Designing a minibinder for a Uma2 family endonuclease

The starting design is a 63-residue minibinder that rests two helices against its target, a Uma2 family endonuclease from Chryseolinea. Every structure and binding outcome described here is computed, and none has been measured.

Target sequence: MKTLHSNPSKILTLEEFLQLEETNTPCELINGELIMSPTPTFEHQTILGRLHVLFFHAAESTGGNACLSPFDLHIDERNVFQPDLMYLSPAKKTFITPRGIKGPPDIAVEILSPSNRHTDISDKKEGYLRLGVSEYWIVDPPRKNITIFTPASGEEIPLRVFAGNDEVTSTVFPTLRFKADTIFPA

Starting design: MINEMTEKEAKHVVKAIKNVLLYRKKYLEAEAAGDEKEAKRWAAILRRGQYHLADMLIEVLFR

Backbone model:
Amino acid sequence: MKTLHSNPSKILTLEEFLQLEETNTPCELINGELIMSPTPTFEHQTILGRLHVLFFHAAESTGGNACLSPFDLHIDERNVFQPDLMYLSPAKKTFITPRGIKGPPDIAVEILSPSNRHTDISDKKEGYLRLGVSEYWIVDPPRKNITIFTPASGEEIPLRVFAGNDEVTSTVFPTLRFKADTIFPA
Amino acid sequence: MINEMTEKEAKHVVKAIKNVLLYRKKYLEAEAAGDEKEAKRWAAILRRGQYHLADMLIEVLFR
């Protein structure tokens, strides 16, 4: 199921990637490789929808922005990602352009699907943290948990795991608070 | 029907293994210190690391 993602003819420079015409099929540039996104599952879209409502509601009170995929986040010369959901605090409004986010959002969220390659997920984690994203969220539907990574600081491994009745909180999005189970279908 | 890993895949698998070993060390240190809250936190992190490694191996070896 991953032959399209590993096609060597899909290695592109940033300039080549940006010159691609608009298409109905979302794509990302991950370490120079063009990765096409298959249609998401109903479960993925349900989780995304629930999380977006939570983000939107919490962001509205402070003038922040929640942004859904597909929408480009420019990482570097070899990486343009499309996180499932992003949060930008009011101070980061200037990063928002009509065709992409050009600067680190406060939060980037990825919801795992069966079609995702775990090596791509690992590369994206490195890219988000290198860009300076304050929190990178991985949502795992089969395991019904949320892992939040933060940039490394000193000796501490900067991640937290939430599941079940755990209250999900964020230091960079203080108005956001919800029970982890809220976003997962029964 | 186990497949060979590419060099890129092997680097990711090695990193995932190193992370699990580190998380396990942190968990054992917290337990030895009697810090129940920290031990519970590292137990959750370790579990996440373990099934991330397992999922990656399944993907890489049985694709």

On the binder's first helix, K8 and K15 form salt bridges with target D123 and E126, respectively. Between them, H12 lies against target T119 and S122 and hydrogen bonds to D123. Binder L22 and Y23 gather around target I157, joined by W42 from the second helix.

Along that second helix, R41 and I45 meet target L159, R48 reaches target T147 and F149, and Y51 touches target R143 and N145. Binder D55, M56 and E59 surround target H118, with D55 also forming a salt bridge to R143. Each design is compared with the baseline, the best design so far, beginning with this one.

1. What does Y51L+D55S do to the second helix's hold on the target? Result: The design is predicted to bind worse. Leucine cannot reproduce the hydrogen bond from binder Y51 to target N145, and serine lacks the charge that pairs binder D55 with target R143. No reliable bound arrangement emerges, and either loss could be responsible.

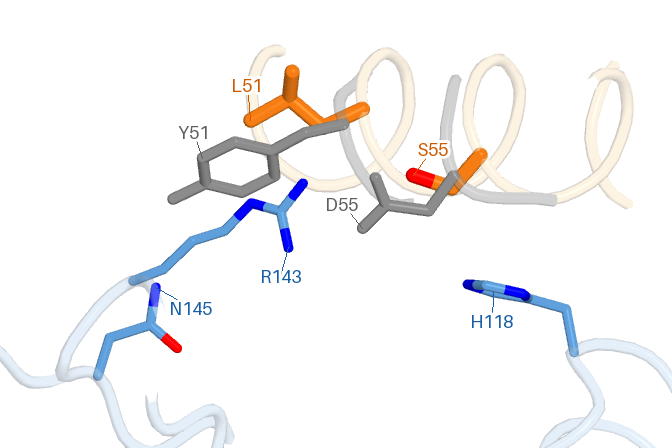
Y51L+D55S near target H118, R143 and N145, with old side chains in gray, new ones in orange and target residues in blue. Here and below, any dashes link polar atoms that lie close in one sampled model; some don't hold up in repeat predictions, and the text doesn't count them.

2. Does H52N, a small polar replacement on the same helix, matter? Result: Predicted binding is about the same. Binder H52 only grazes target H118 and S122, and asparagine still brushes H118, so there seems to be little contact to lose. The starting design remains the baseline.

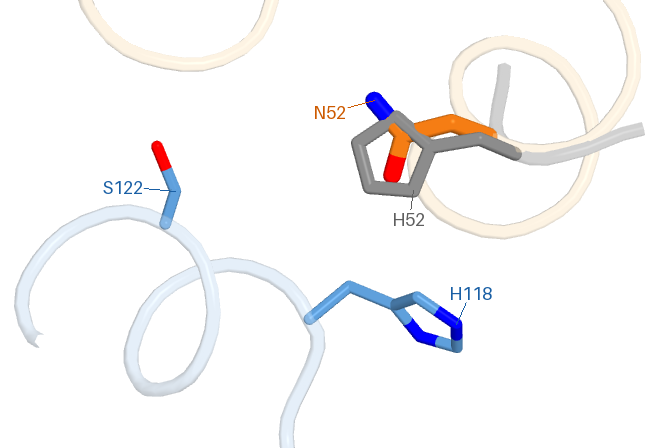
H52N beside target H118 and S122.

3. How does D55F, an aromatic ring in place of an acid, fare? Result: It is predicted to bind worse. Aspartate lies against target H118 and pairs with R143, while the phenylalanine design cannot be placed with confidence. The missing charge, the added bulk or both may be the cause.

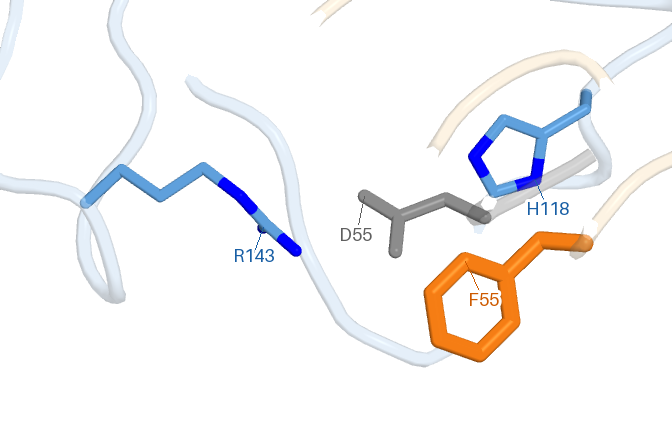
D55F with target H118 and R143.

4. What follows from K15R+I45L, with one replacement on each helix? Result: This pair is predicted to bind worse. In the baseline, K15 pairs with target E126 and I45 rests on target L159. Both replacements keep their chemical class but change shape, and with no dependable pose, the contacts cannot show which matters.

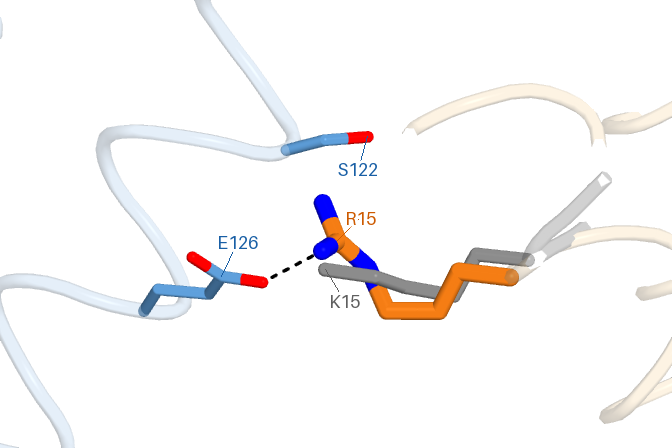
K15R near target S122 and E126.

5. What about K8E+E59Y, which alters charges on both helices? Result: The design is predicted to bind worse. Glutamate puts a negative charge where binder K8 pairs with target D123, which could cause repulsion. Tyrosine replaces an acid that rests on target R117 and H118 and hydrogen bonds to the backbone and side chain of H118. The new placement is uncertain, so both explanations are tentative.

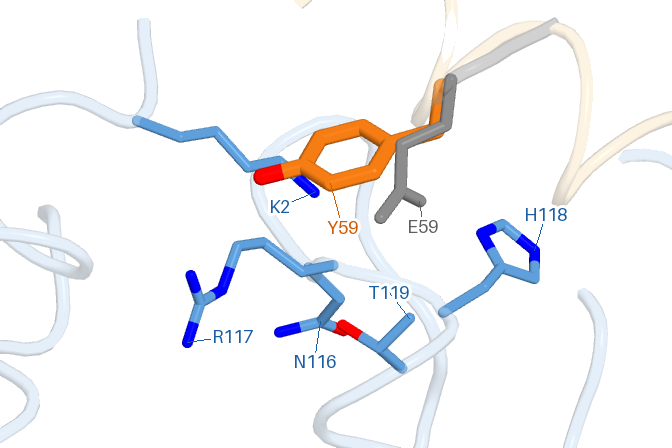
E59Y, overlaid on the earlier design's pose, with target N116, R117, H118 and T119.

6. How does the binder respond to A10K+R48Q? Result: It is predicted to bind far better. Binder position 10 makes no lasting target contact as alanine or lysine. At position 48, arginine lies against target T147 and F149 and hydrogen bonds to T147, whereas glutamine hydrogen bonds to target D140 and N145. Its shorter amide side chain can both donate and accept hydrogen bonds, which may suit this polar patch. Elsewhere, binder I45 shifts from target L159 to P158, which binder Y23 now touches too. R48Q is the likelier contributor, though it is not tested alone. Both replacements enter the baseline.

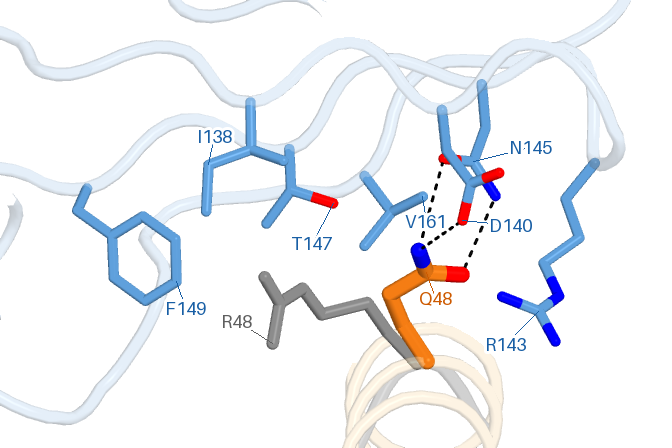
R48Q among target D140, N145, T147, F149 and their neighbors.

7. What does H52N do in this new setting? Result: Predicted binding is essentially unchanged. Binder H52 now sits against target H118, and asparagine reduces that to a light touch. Close contact from this histidine therefore appears dispensable. The replacement is not kept.

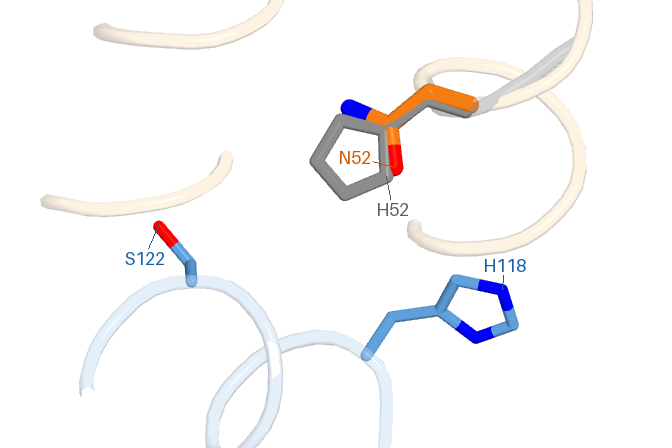
H52N with target H118 and S122.

8. Does M1E, at the binder's N terminus, have an effect? Result: The prediction stays about level. Neither methionine nor glutamate keeps contact with the target from this loop, which probably explains why the added charge matters so little. The baseline stands.

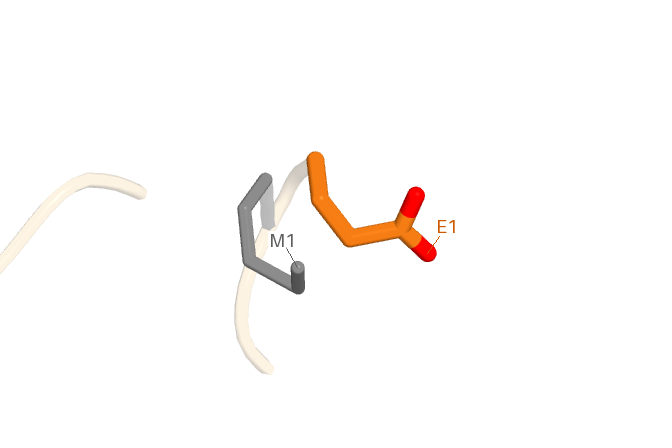
M1E, with no target residue close enough to draw.

9. What happens when D55E lengthens the acid by one carbon? Result: The design is predicted to bind about as well as the baseline. Glutamate still rests against target H118 but loses the salt bridge to R143. That particular pairing thus seems unnecessary, although a negative charge near the arginine may still help. The baseline keeps aspartate.

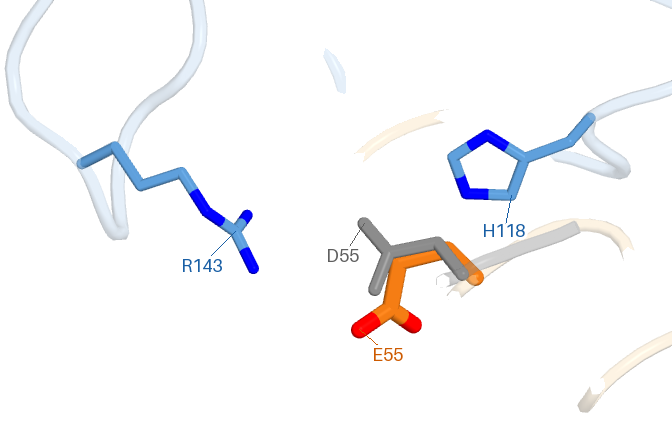
D55E beside target H118 and R143.

10. Where does K26H+H52L lead? Result: This design is predicted to bind better. Binder position 26 has no persistent target contact before or after. At position 52, histidine's contact with target H118 gives way to leucine's light touches on L112, H118, D140 and R143. A nonpolar side chain of moderate size may fit this space more comfortably. Binder I45 also gains contact with target R160, while binder L22 leaves target I157. These contacts do not clearly explain the gain or assign it to either replacement, and both are carried forward.

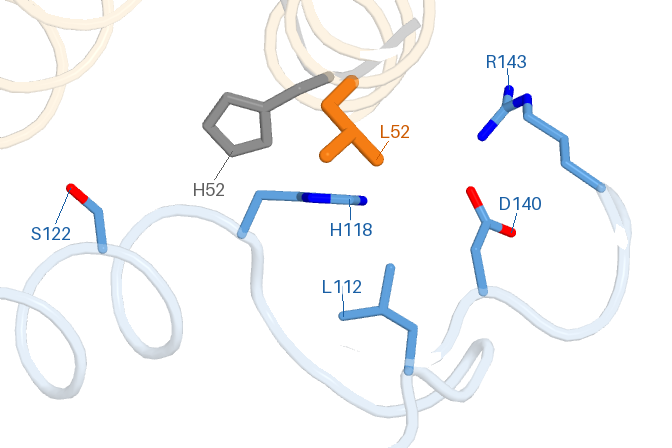
H52L among target L112, H118, S122, D140 and R143.

11. What comes of K15V+M56R, which removes a positive charge from one helix and adds one to the other? Result: The pair is predicted to bind far worse. Valine gives up the salt bridge from binder K15 to target E126 and finds no regular partner. Arginine only skims target S122, where methionine had rested on H118. Binder K8 also loses a salt bridge to target E33. Any of these losses could contribute.

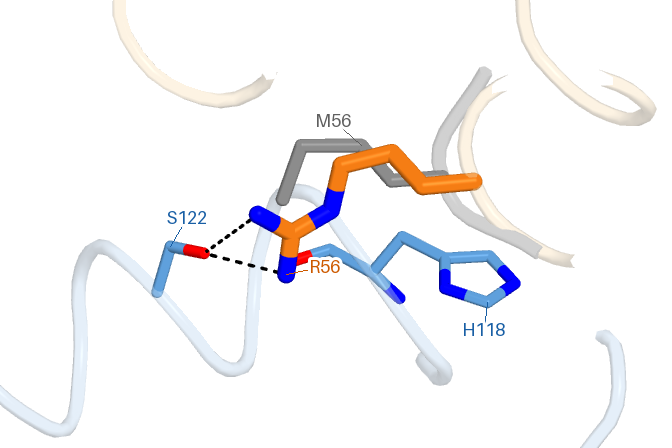
M56R near target H118 and S122.

12. How does K8L+D55T, with two charged residues made neutral, compare? Result: It is predicted to bind far worse. In the baseline, K8 forms salt bridges with target E33, D120 and D123, despite the positive R117 nearby. Leucine offers that acidic cluster no counter-charge, and threonine removes the acid beside target H118 and R143. The modelled complex is too uncertain to show new contacts, and the two effects cannot be separated.

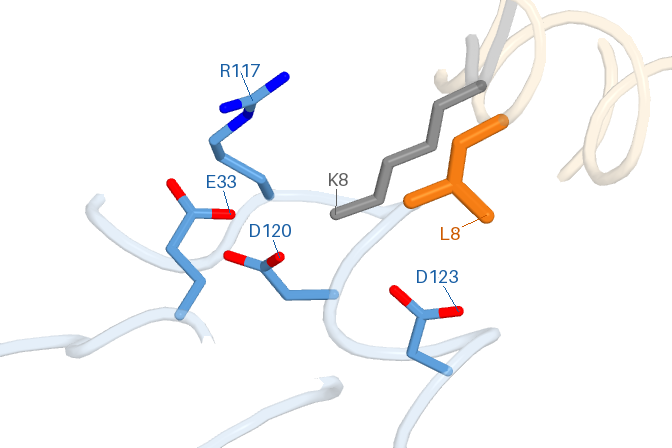
K8L with target E33, R117, D120 and D123.

13. Does R63P, at the binder's C terminus, change anything? Result: Predicted binding hardly moves. Neither residue holds a contact with the target. Elsewhere, binder E9 gains a salt bridge to target R117 and binder K8 is no longer close to that like charge, with no evident benefit. The baseline retains R63.

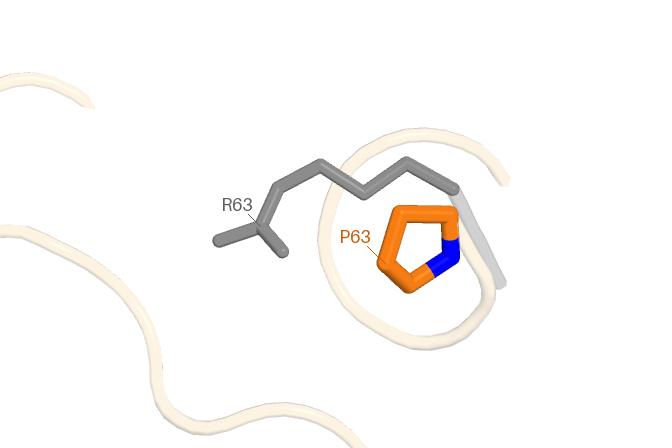
R63P, with no target residue near enough to show.

14. What do the two aromatic rings of E9F+L52F bring? Result: The design is predicted to bind far worse. Binder F9 settles against target T119, which glutamate only brushed, and binder F52 trades leucine's light touches for closer contact with target H118 and I121. These added contacts do not explain the decline. Crowding at position 52 or the lost charge at position 9 is possible, but neither is established.

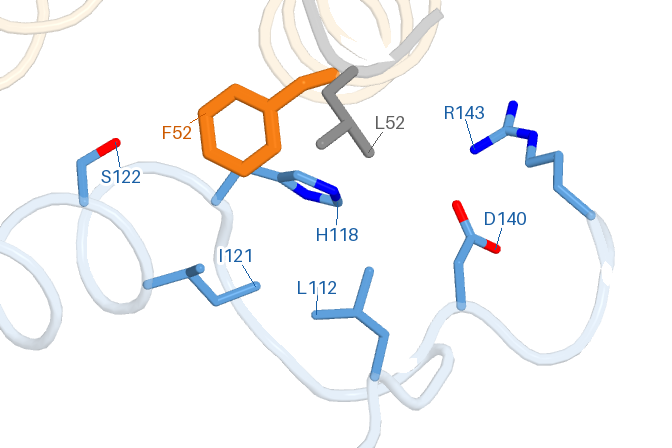
L52F among target L112, H118, I121, S122, D140 and R143.

15. What is the effect of H12S+Q48K? Result: The binder is predicted to bind far worse. Serine is probably too small to cover target T119, S122 and D123 as histidine does. Lysine could in principle pair with target D140, but it cannot accept hydrogen bonds and may not reproduce glutamine's links to D140 and N145. No trustworthy pose is available to check either idea.

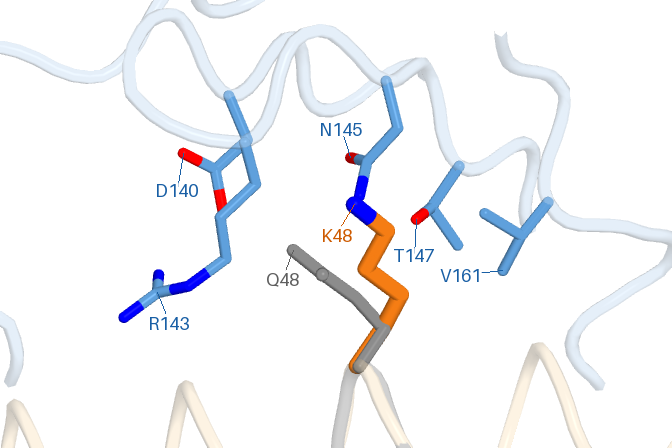
Q48K, overlaid on the earlier design's pose, with target D140, R143, N145, T147 and V161.

16. How does R41Q+D55H play out along the second helix? Result: This combination is predicted to bind far worse. Binder R41 hydrogen bonds to the backbone of target L159, which the shorter glutamine may not reach. Histidine removes the negative charge next to target R143. The binder's placement becomes unclear, and neither replacement can be singled out.

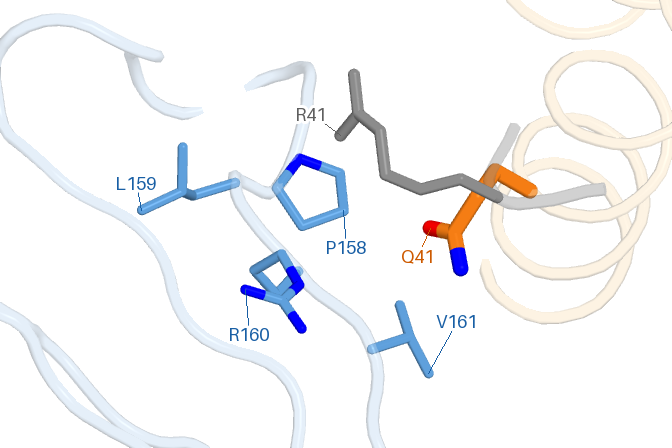
R41Q near target P158, L159, R160 and V161.

17. What does a smaller aromatic ring do in W42F? Result: The design is predicted to bind better. Tryptophan only grazes target P158 in the baseline, while phenylalanine sits against I157. Binder L22 also returns to I157, and binder Y23 lies against target E156 and hydrogen bonds to its backbone. The smaller ring may let this group fit more closely around the target loop. Similar L22 and Y23 contacts appear in designs 11 and 14, so they do not ensure a gain by themselves. W42F joins the baseline.

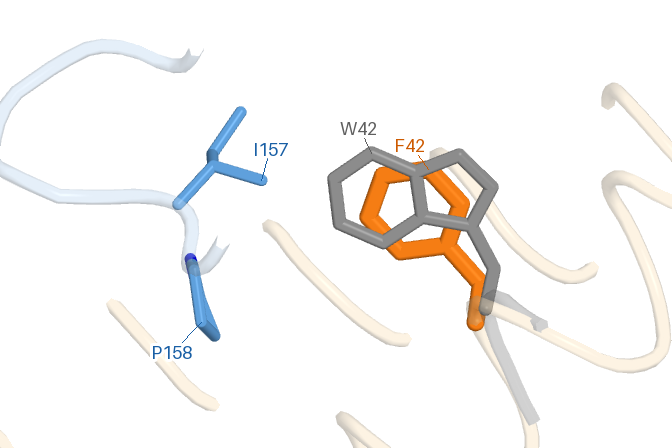
W42F beside target I157 and P158.

18. What happens when D55A trims the side chain to a methyl group? Result: It is predicted to bind far worse. Aspartate's contacts with target H118 and R143 give way to a design with no convincing bound position. Since alanine adds no bulk and glutamate is tolerated in design 9, losing the acidic group is the likeliest cause.

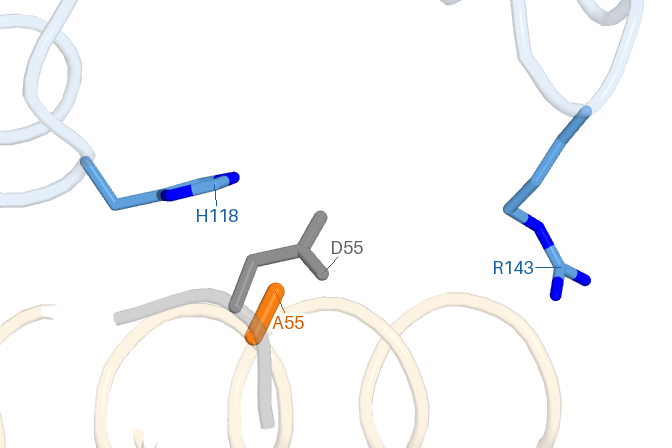
D55A with target H118 and R143.

The best design overall is design 17, which carries A10K+K26H+W42F+R48Q+H52L. It is predicted to bind far better than the starting design, and its interface is modelled with confidence.

Final design: MINEMTEKEKKHVVKAIKNVLLYRKHYLEAEAAGDEKEAKRFAAILRQGQYLLADMLIEVLFR

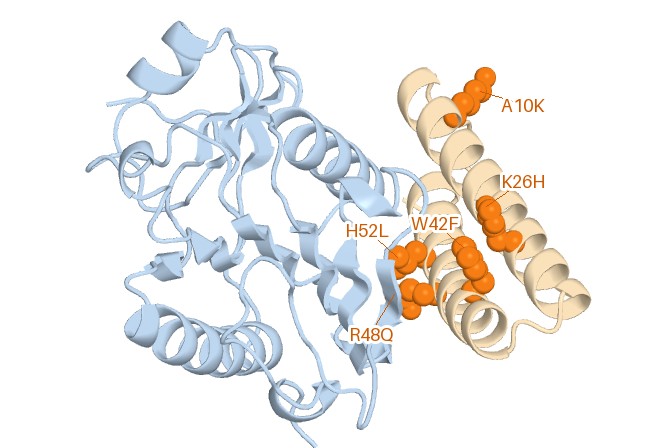
The whole final complex, with the target in pale blue, the binder in pale orange and side chains that differ from the start as orange spheres.

So what does this target want from a binder? On the first helix, the predictions favor lysines facing the target's acids: K8 toward E33, D120 and D123, and K15 toward E126 and E156. Between them, binder H12 covers target T119, S122 and D123. Around target I157 and P158, they favor a largely nonpolar group made of binder L22, Y23, H26, F42 and I45, with R41 hydrogen bonding to the nearby target backbone. The preference for phenylalanine over tryptophan at position 42 is the only gain traced to a single replacement.

Farther along the second helix, the predictions favor an amide at position 48 facing target D140 and N145, and leucine at position 52, though both arrive with partner replacements. Position 55 calls for an acid beside target H118 and R143, and binder M56 and E59 complete the contacts around H118.

The clearest thing to avoid is a non-acidic residue at binder position 55, since every design with one is predicted to bind worse. Paired replacements also argue, less directly, against disturbing binder K8, H12, K15, R41, Y51, M56 or E59, and against adding phenylalanines at positions 9 and 52 together. The replacements at the chain ends make little predicted difference, and extra contacts alone are no promise of better predicted binding.